An arginine on a strand of the DUF427 domain-containing protein from Herpetosiphon lay at the heart of this binding site, where both chains of an antibody Fv met it. Every structure and binding effect described here was computed, and none was measured.

Target sequence: MLREISIKAKHDNATLAKGIETQSVFRLEGNWYFDQAAVDMHNLRVTERTYVCPHKGTCFWIDLVTDAGVVADVGWVYTIVKPNYEHIKDKIAFYGGNRHATAEA

Starting design: VH: EVQLQQSGAELVRAGSSVKMSCKASGYTSTVTYINWVKQRPGQGLEWIGYINTLTGNAKYNEKFKGKTTLTVDKSSSTAYMQLRSLTSEDSAVYFCARQESLFPWGVFDYWGQGTTLTVSS VL: DIQMTQTTSSLSASLGDRVTISCRASQDIYNYLNWYQQKPDGTVSLLIYYASKLQSGVPSRFSGSGSGTDYSLTISNLEQEDIATYFCQQGLRFPYTFGGGTKLEIK

Computed backbone of the complex, before any changes:
């Protein structure tokens, strides 16, 4: 049986992303990488803030918009990838487990 | 080179409907949102809504809900906007504009040339 | 809705001048602020995105600055082709909203 993975915003329990593992989402280093079609961008905002990973490449941080304001760095997207990481390119990623602003369900 | 080619000017009667198009070319395989923007003569710009060209899901400015329907034909890379129950207040230039999912959110990086709509009584 | 205010609706300047156009948001927009140029023929193009990032192909005499609720577009060494109306736009919250525009003329 294939697992369904959901990422929820904690402040209002809204689904930010939902996918079937191996089909539209996969796990890497404890975190979840979703196809863009599986992500609801209604309250998510790609930024110009970057992180350069020595192994994976360069990602842009993604913010979450709430009624109270903006929560920084709740997800990320690698747009520049190093060799052997093409499979994560342009995927929307979120932390696994229970985090400050998001929770895996 | 990204280009957004909009359909030609329209002259229509009040109370009728019109459907205009925005054909996109030259963009990559990333998720693209086509946004629609209204400009009446001598006035500023109003955002109408967007359509996600991958999923067909639309988001509307509440002011234009009920007035507009956004659709996309993926096979021809063409987005459509239908306006219904036309009044003189709908006379304007309508732009389509591209928003890329991997660009900073909410940026219209390429614009169509605009479609002029004139609503006659 | 976030209201975007450009208090100067019209501005006259001479060739070679440095011009600054202001834009204020009714609440913090966290640098989700873009600038567009509309030429007299109606053509619209992106100049600046995310408050200060220059769009590819845009001359470096254009620059953007600001944060929070207050943002500016600066045109250094004004040229004839810069005759246009300039709009700011916020991309943070729906509905996306635009400033009222600032029309720039050369005297």
């Amino acid at each position: 049986m294939l697992r369904e993975i959901s990422i929820k915003a904690k402040h209002d329990n809204a689904t930010l992303a939902k996918g079937i593992e191996t089909q539209s989402v996969f796990r890497l280093e404890g975190n979840w990488y979703f196809d863009q079609a599986a992500v609801d961008m209604h309250n998510l905002r790609v930024t110009e803030r970057t992180y350069v990973c020595p192994h994976k490449g360069t990602c842009f941080w993604i913010d979450l918009v709430t009624d109270a304001g903006v929560v920084a760095d709740v997800g990320w997207v690698y747009t520049i990838v190093k060799p052997n990481y093409e499979h994560i390119k342009d995927k929307i990623a979120f932390y696994g487990g229970n985090r400050h602003a998001t929770a895996e369900a | 080179e990204v280009q957004l080619q909009q359909s030609g000017a329209e002259l229509v009667r009040a109370g009728s409907s019109v459907k205009m198009s925005c054909k996109a070319s030259g963009y990559t395989s990333t998720v693209t949102y086509i946004n629609w923007v209204k400009q009446r003569p001598g006035q500023g710009l109003e955002w109408i809504g967007y359509i996600n060209t991958l999923t067909g899901n639309a988001k509307y400015n509440e002011k234009f809900k009920g007035k507009t329907t956004l659709t996309v034909d993926k096979s021809s890379s063409t987005a459509y906007m239908q306006l219904r129950s036309l009044t003189s207040e709908d006379s304007a230039v309508y732009f389509c504009a591209r928003q890329e999912s991997l660009f900073p959110w909410g940026v219209f990086d390429y614009w169509g040339q605009g479609t002029t709509l004139t609503v006659s009584s | 809705d976030i209201q975007m205010t450009q208090t100067t609706s019209s501005l006259s300047a001479s060739l070679g001048d440095r011009v600054t156009i202001s834009c204020r948001a009714s609440q913090d927009i966290y640098n989700y602020l873009n600038w567009y140029q509309q030429k007299p023929d109606g053509t619209v193009s992106l100049l600046i995105y995310y408050a200060s990032k220059l769009q590819s192909g845009v001359p470096s005499r254009f620059s953007g600055s600001g944060s929070g609720t207050d943002y500016s577009l600066t045109i250094s060494n004004l040229e004839q082709e810069d005759i246009a109306t300039y709009f700011c736009q916020q991309g943070l919250r729906f509905p996306y909203t635009f400033g009222g525009g600032t029309k720039l003329e050369i005297k």

Antibody residues are marked HC (heavy chain) or LC (light chain) and numbered sequentially along each chain; unmarked residues belong to the target. That arginine, Arg45, initially touched HC Trp105 and LC Tyr32 and hydrogen-bonded to the backbone of LC Leu92. Each variant was built on, and compared with, the best design so far, called the reference.

## Variant 1: HC S101L + LC G91S

Predicted affinity increased with HC S101L + LC G91S. In CDR-H3, HC Ser101 had hydrogen-bonded to Gln36, whereas the leucine rested against both Gln36 and Met41. LC position 91, in CDR-L3, only grazed Arg45 before and after. Added nonpolar contact is a plausible explanation, though neither mutation was tested alone. Both entered the reference.

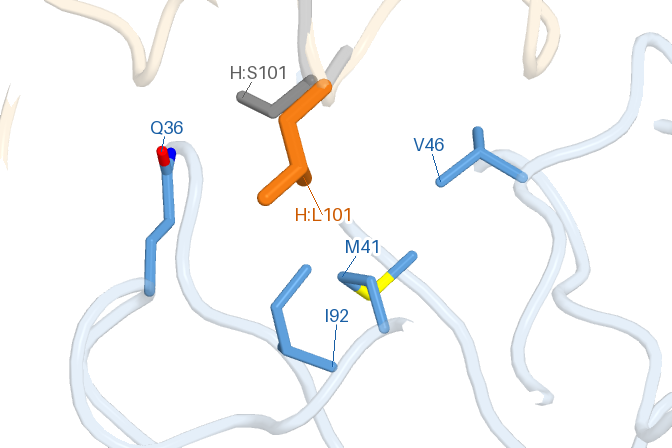
HC S101L beside Gln36 and Met41, with the old side chain gray, the new one orange and target residues blue. In every panel, a dashed line is a polar contact in that particular model; some don't hold up in repeat predictions, and the text doesn't count them.

## Variant 2: HC T30A + HC L101S + LC S91G

The combination HC T30A + HC L101S + LC S91G ranked far lower. It undid the previous mutations, trading the leucine's packing for the serine's hydrogen bond to Gln36, and removed a faint CDR-H1 contact between HC Thr30 and Gln36. This again suggested a preference for nonpolar bulk at HC 101.

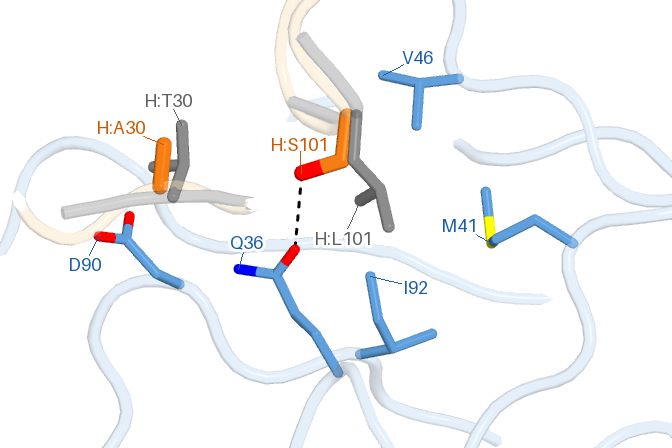
HC L101S + HC T30A, shown with Gln36 and Met41.

## Variant 3: HC L101G + LC F94Y

By the model, HC L101G + LC F94Y made binding much less likely. Glycine had no side chain to offer Gln36 and Met41, and neighboring HC Leu102 lost Val77 and Asp90. In CDR-L3, LC Tyr94 stayed against His42 and added a hydrogen bond to its backbone, apparently too little compensation.

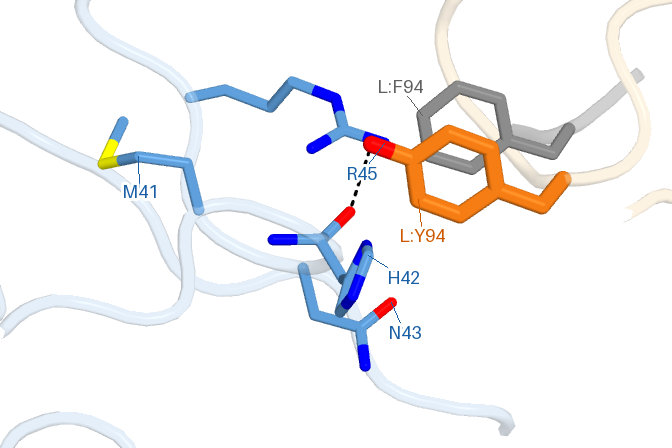
LC F94Y, shown with Met41, His42 and Arg45.

## Variant 4: HC Y33F + HC P104F + LC K53R

Predicted affinity decreased with HC Y33F + HC P104F + LC K53R. LC Arg53, in CDR-L2, formed a salt bridge with Glu48, but neither new phenylalanine held a steady target contact. HC Pro104 had leaned on Glu48, and HC Tyr33 had brushed Met41. HC Val31 also let go of Gln36, so the losses may have outweighed the charge pair.

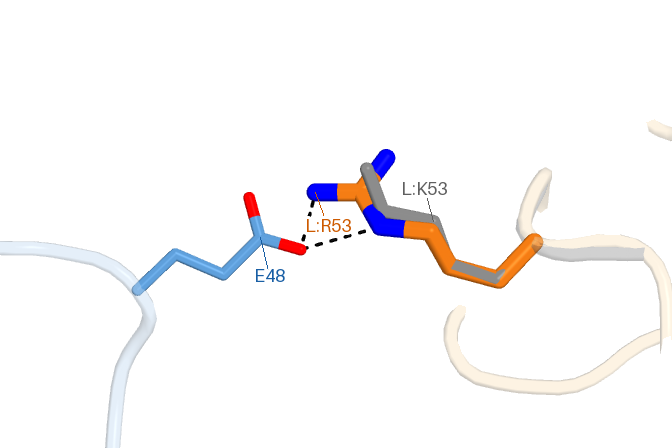
LC K53R near Glu48, with the old binder laid onto the new pose.

## Variant 5: HC W105L + LC Y32N + LC F94Y

HC W105L + LC Y32N + LC F94Y was predicted to diminish binding sharply. In the reference, HC Trp105 and LC Tyr32 both lay against Arg45, and LC Phe94 against His42. The variant could not be placed reliably on the target, leaving its contacts unknown. Removing aromatic surface around the arginine may have been costly.

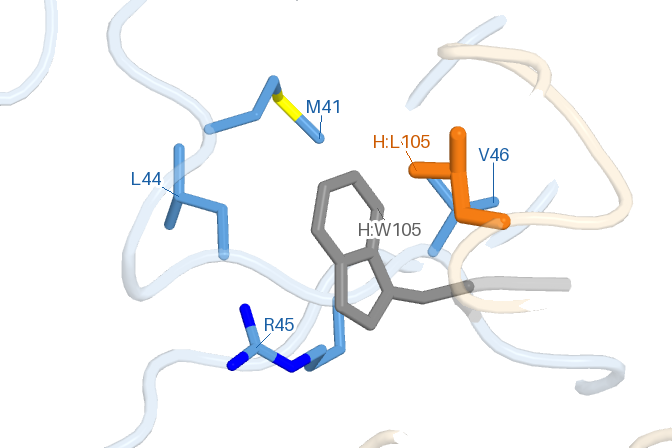
HC W105L, shown with Met41, Arg45 and Val46.

## Variant 6: HC L54I + HC L101M + HC P104T

With HC L54I + HC L101M + HC P104T, the design ranked about the same, and the reference was kept. Methionine covered Gln36 and Met41 as leucine had, consistent with their similar greasy character. HC Ile54 lost a marginal contact with Ala37 and HC Thr104 lost Glu48, perhaps offset by a new salt bridge between HC Lys59 and Asp40.

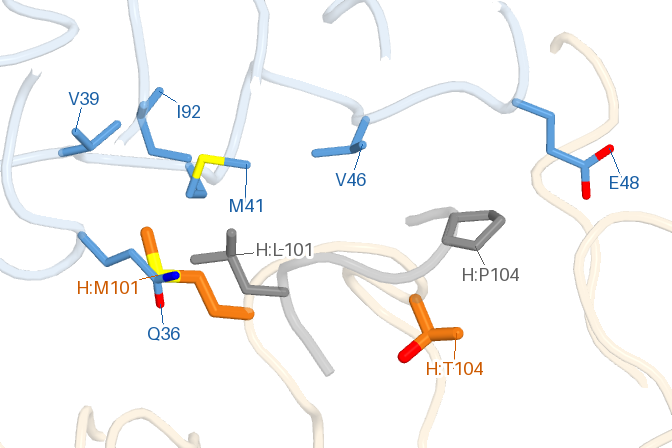
HC L101M + HC P104T, shown with Gln36, Met41 and Glu48.

## Variant 7: HC L101I + LC Y32M + LC S91F

HC L101I + LC Y32M + LC S91F was predicted to boost binding. HC Ile101 kept Gln36 but not Met41. In CDR-L1, LC Met32 stayed against Arg45 while giving up the tyrosine's hydrogen bond to Asp63, and the backbone of LC Phe91 now bonded to Arg45. Nearby, HC Leu102 reached Ile92, and HC Phe103 reached Val46 and Thr47. The loops may have settled more snugly, though no single mutation can take the credit. All three were carried forward.

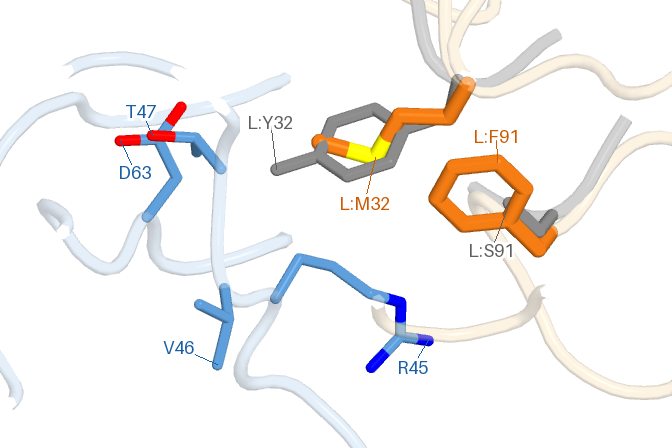
LC Y32M + LC S91F, shown with Arg45 and Asp63.

## Variant 8: LC F91S + LC F94Y

Predicted affinity decreased steeply with LC F91S + LC F94Y. Serine preserved the backbone bond to Arg45, which needs no particular side chain, and tyrosine added a bond to the His42 backbone. Elsewhere, HC Leu102 lost Ile92, while HC Trp105 lost its packing with Val46. These indirect changes may explain more than the mutated sites do.

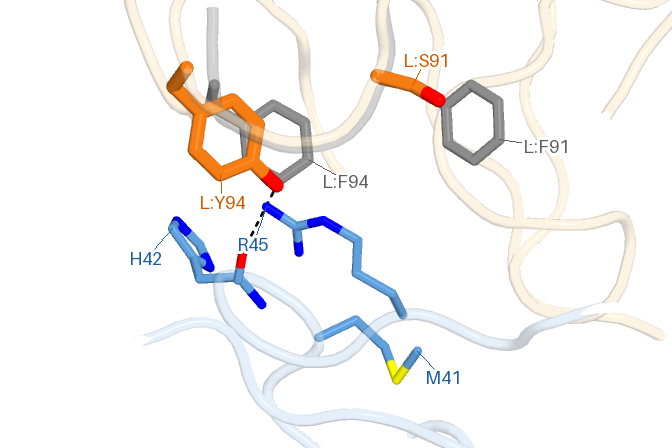
LC F94Y + LC F91S, shown with His42 and Arg45.

## Variant 9: HC W105Y + LC M32Y + LC F94Y

The variant carrying HC W105Y + LC M32Y + LC F94Y ranked far lower. HC Tyr105 retained the tryptophan's contacts with Met41, Arg45 and Val46 and hydrogen-bonded to the Met41 backbone. LC Tyr32 regained Asp63, while LC Tyr94 held His42 but lost Arg45. HC Leu102 came away from Val77 and Ile92, suggesting that the added hydrogen bonds could not replace lost packing.

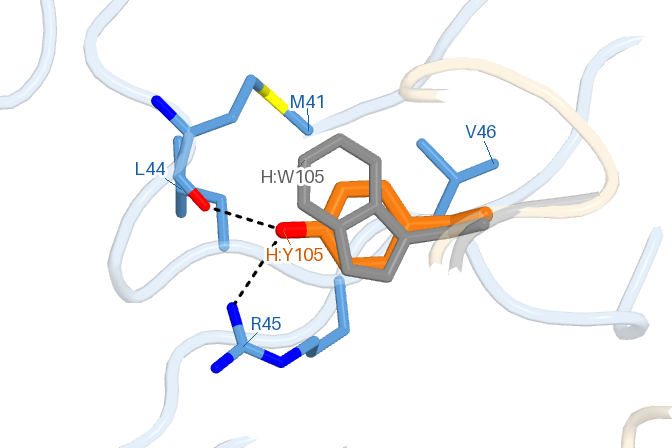
HC W105Y beside Met41, Arg45 and Val46.

## Variant 10: HC L102I + LC Y30L + LC L92V

After HC L102I + LC Y30L + LC L92V, the design was much less likely to bind, by the model. LC Leu30 still touched Val70, and LC Val92 kept the backbone bond to Arg45. HC Ile102, however, retained only Gln36, losing Val77, Asp90 and Ile92. Isoleucine branches closer to the backbone than leucine and may have fitted this patch poorly.

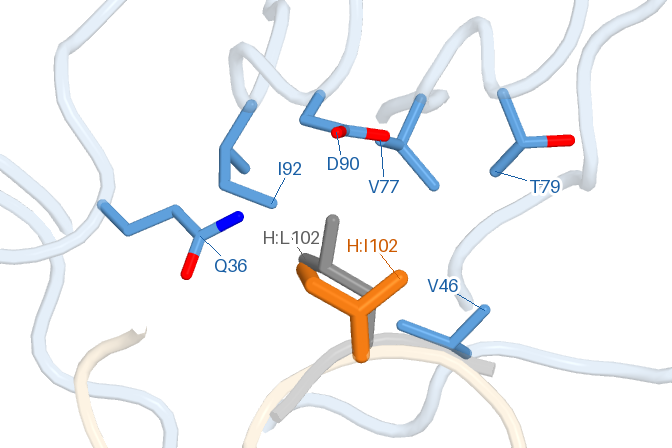
HC L102I, shown with Gln36, Val77, Asp90 and Ile92.

## Variant 11: HC W105Y + LC M32Y

A large decrease in predicted affinity followed HC W105Y + LC M32Y. The tyrosines kept their predecessors' contacts and added hydrogen bonds to the Met41 backbone and Asp63, respectively. HC Phe103 lost Val46 and LC Tyr50 lost Thr47, but the contacts do not readily explain so large a drop.

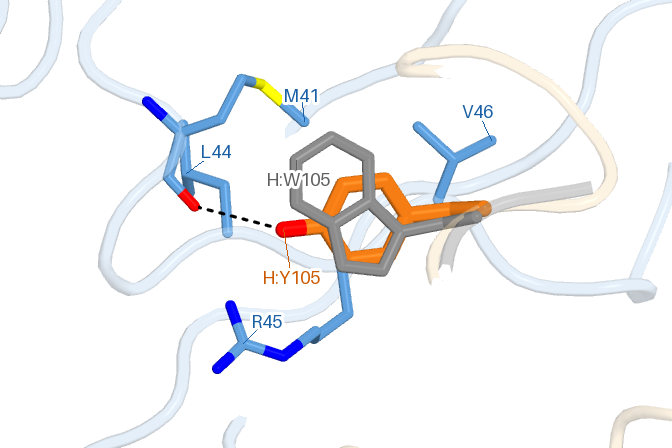
HC W105Y, shown with Met41, Leu44, Arg45 and Val46.

## Variant 12: LC M32Y + LC F94Y

Pairing LC M32Y + LC F94Y was predicted to diminish binding greatly. LC Tyr32 reached Val70 and Asp63 as well as Arg45, yet LC Tyr94 lost Arg45, and HC Leu102 again lost Ile92. Each return to LC Tyr32 had fared badly, hinting that flexible methionine suited this reference better than a rigid ring.

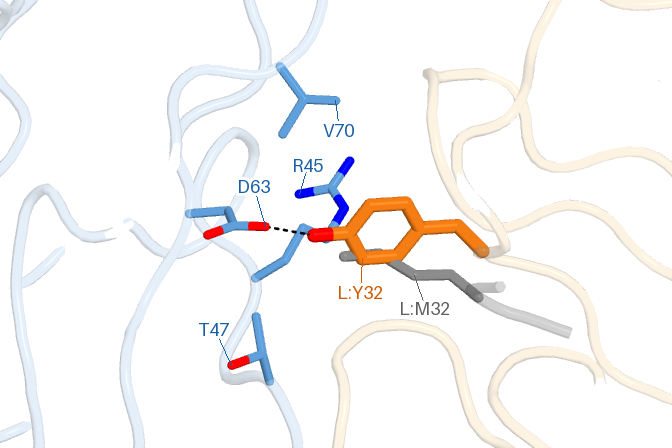
LC M32Y, shown with Arg45, Asp63 and Val70.

## Variant 13: HC W105Y + LC F94Y

HC W105Y + LC F94Y ranked lower. HC Tyr105 again bonded to the Met41 backbone, while LC Tyr94 lost Arg45 and HC Leu102 lost Ile92. The setback was milder than in variant 9, which differed only by also carrying LC M32Y, so the comparison supported methionine at LC 32.

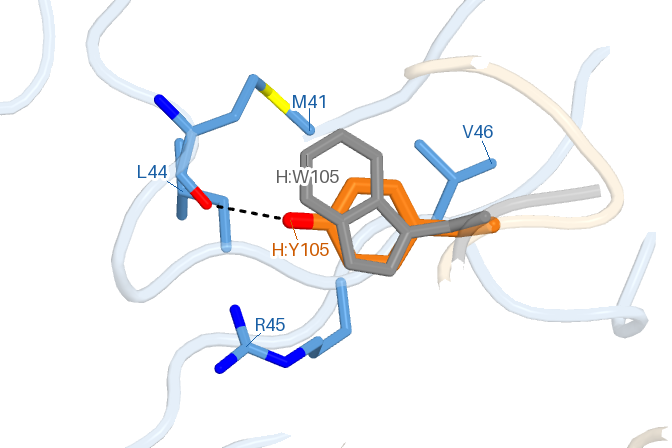
HC W105Y with target residues Met41, Arg45 and Val46.

## Variant 14: HC I101V + LC Y50R + LC L92S

Binding became far less likely, by the model, with HC I101V + LC Y50R + LC L92S. In CDR-L2, LC Arg50 kept a bond to the Val46 backbone and exchanged packing against Thr47 and Glu48 for a Glu48 salt bridge. The shorter HC Val101 only skimmed Gln36 and Met41, and LC Ser92 lost the backbone bond to Arg45. As in variant 4, a new charge pair seemed unable to offset a looser fit.

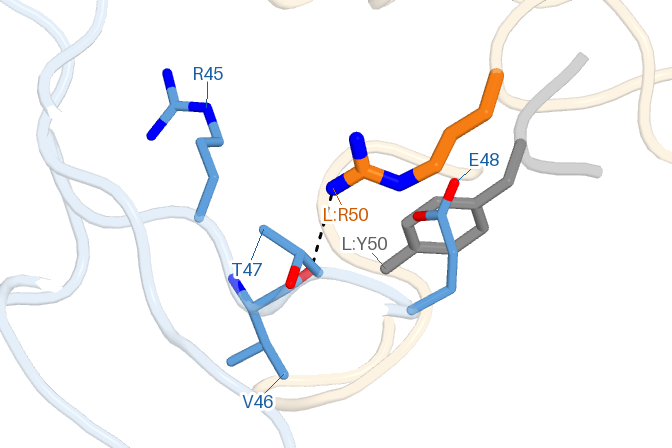
LC Y50R, shown with Val46, Thr47 and Glu48.

## Variant 15: HC W105Y + LC F91S + LC F94Y

Predicted affinity increased with HC W105Y + LC F91S + LC F94Y, which became the reference. The pose shifted. Where the tryptophan had covered Met41, Arg45 and Val46, HC Tyr105 lay along Thr47 and Glu48, paired backbone to backbone with Val46 and bonded to the Glu48 backbone. LC Ser91 kept the backbone bond to Arg45, LC Tyr94 stayed on His42, and HC Tyr33 gained a bond to the Met41 backbone.

Variants 8 and 13 had each carried two of these mutations and ranked lower. Perhaps shrinking LC 91 allowed a new seating that paid off with tyrosine at HC 105.

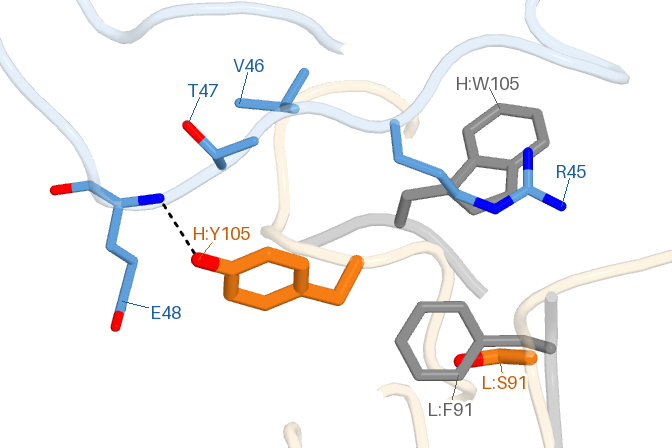
HC W105Y + LC F91S near Arg45, Val46, Thr47 and Glu48, with the old binder laid onto the new pose.

## Variant 16: HC L102W + LC Y96W

HC L102W + LC Y96W ranked far lower. HC Trp102 kept all the leucine's partners and added Val46, while LC position 96 remained at the fringe of Arg45. HC Tyr50 lost its packing with His42. The larger rings may have strained the fit, but the contacts offer no clear explanation.

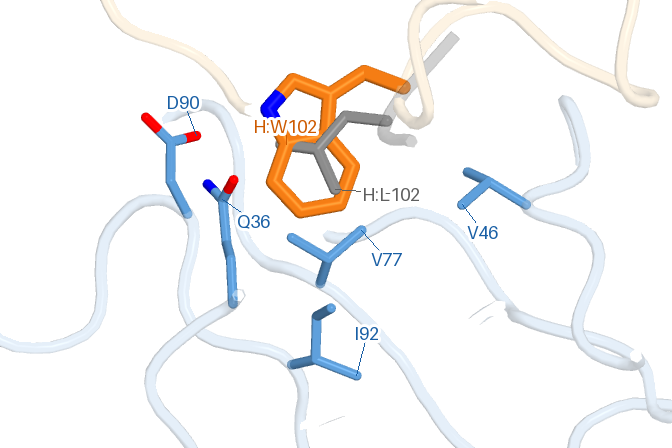
HC L102W, shown with Val46, Val77, Asp90 and Ile92.

## Variant 17: HC T30I + LC Y30L + LC Y94R

HC T30I + LC Y30L + LC Y94R was predicted to diminish binding markedly. HC Ile30 lost a faint contact with Gln36, LC Leu30 kept Gly69 and Val70, and LC Arg94 added a hydrogen bond to His42. Elsewhere, LC Arg93 gained a salt bridge with Asp67, but HC Lys59 lost its bridge with Asp40 and LC Met32 left Arg45. Extra positive charge may have disturbed this region, though its effect was not isolated.

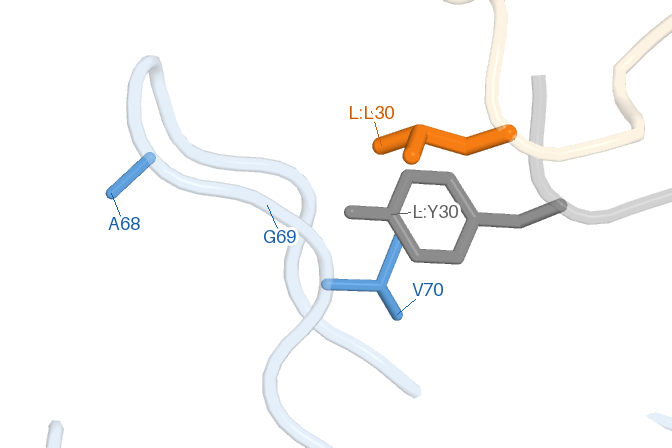
LC Y30L, shown with Ala68, Gly69 and Val70.

## The final design

Variant 15 was the best overall and ranked far higher than the start. It carried HC S101I + HC W105Y + LC Y32M + LC G91S + LC F94Y, and its interface was predicted with confidence.

Final sequence: VH: EVQLQQSGAELVRAGSSVKMSCKASGYTSTVTYINWVKQRPGQGLEWIGYINTLTGNAKYNEKFKGKTTLTVDKSSSTAYMQLRSLTSEDSAVYFCARQEILFPYGVFDYWGQGTTLTVSS VL: DIQMTQTTSSLSASLGDRVTISCRASQDIYNMLNWYQQKPDGTVSLLIYYASKLQSGVPSRFSGSGSGTDYSLTISNLEQEDIATYFCQQSLRYPYTFGGGTKLEIK

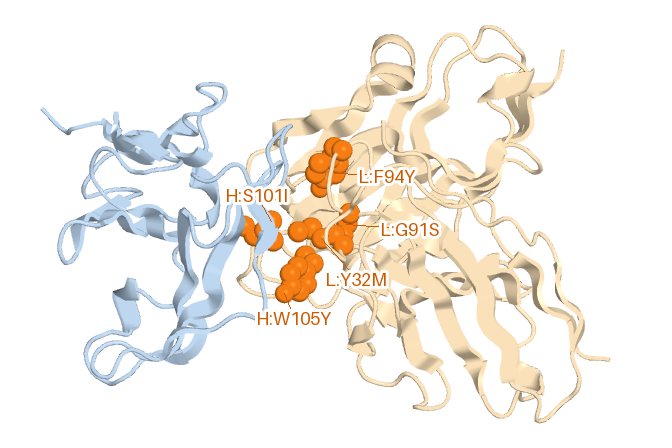
The whole final complex, with the target pale blue, the binder pale orange and side chains that differ from the start as orange spheres.

## What this target wants

In CDR-H3, the predictions favored a sizable nonpolar side chain at HC 101, such as isoleucine, leucine or methionine, against Gln36 and Met41. Next door, they favored HC Leu102 reaching Val77, Asp90 and Ile92. Around Arg45, the preferred arrangement was LC Met32 alongside backbone hydrogen bonds from LC 91 and LC Leu92, with an aromatic ring at LC 94 against His42. HC 105 did best as an aromatic too, with tyrosine preferred only together with LC Ser91 and LC Tyr94.

The predictions argued against small residues at HC 101, isoleucine or tryptophan at HC 102, and leucine at LC 30, although all came with other mutations. They also discouraged trading close packing for an extra hydrogen bond or a salt bridge to Glu48. Above all, they favored choosing CDR-H3 and CDR-L3 residues together, since the value of a side chain depended on its companions.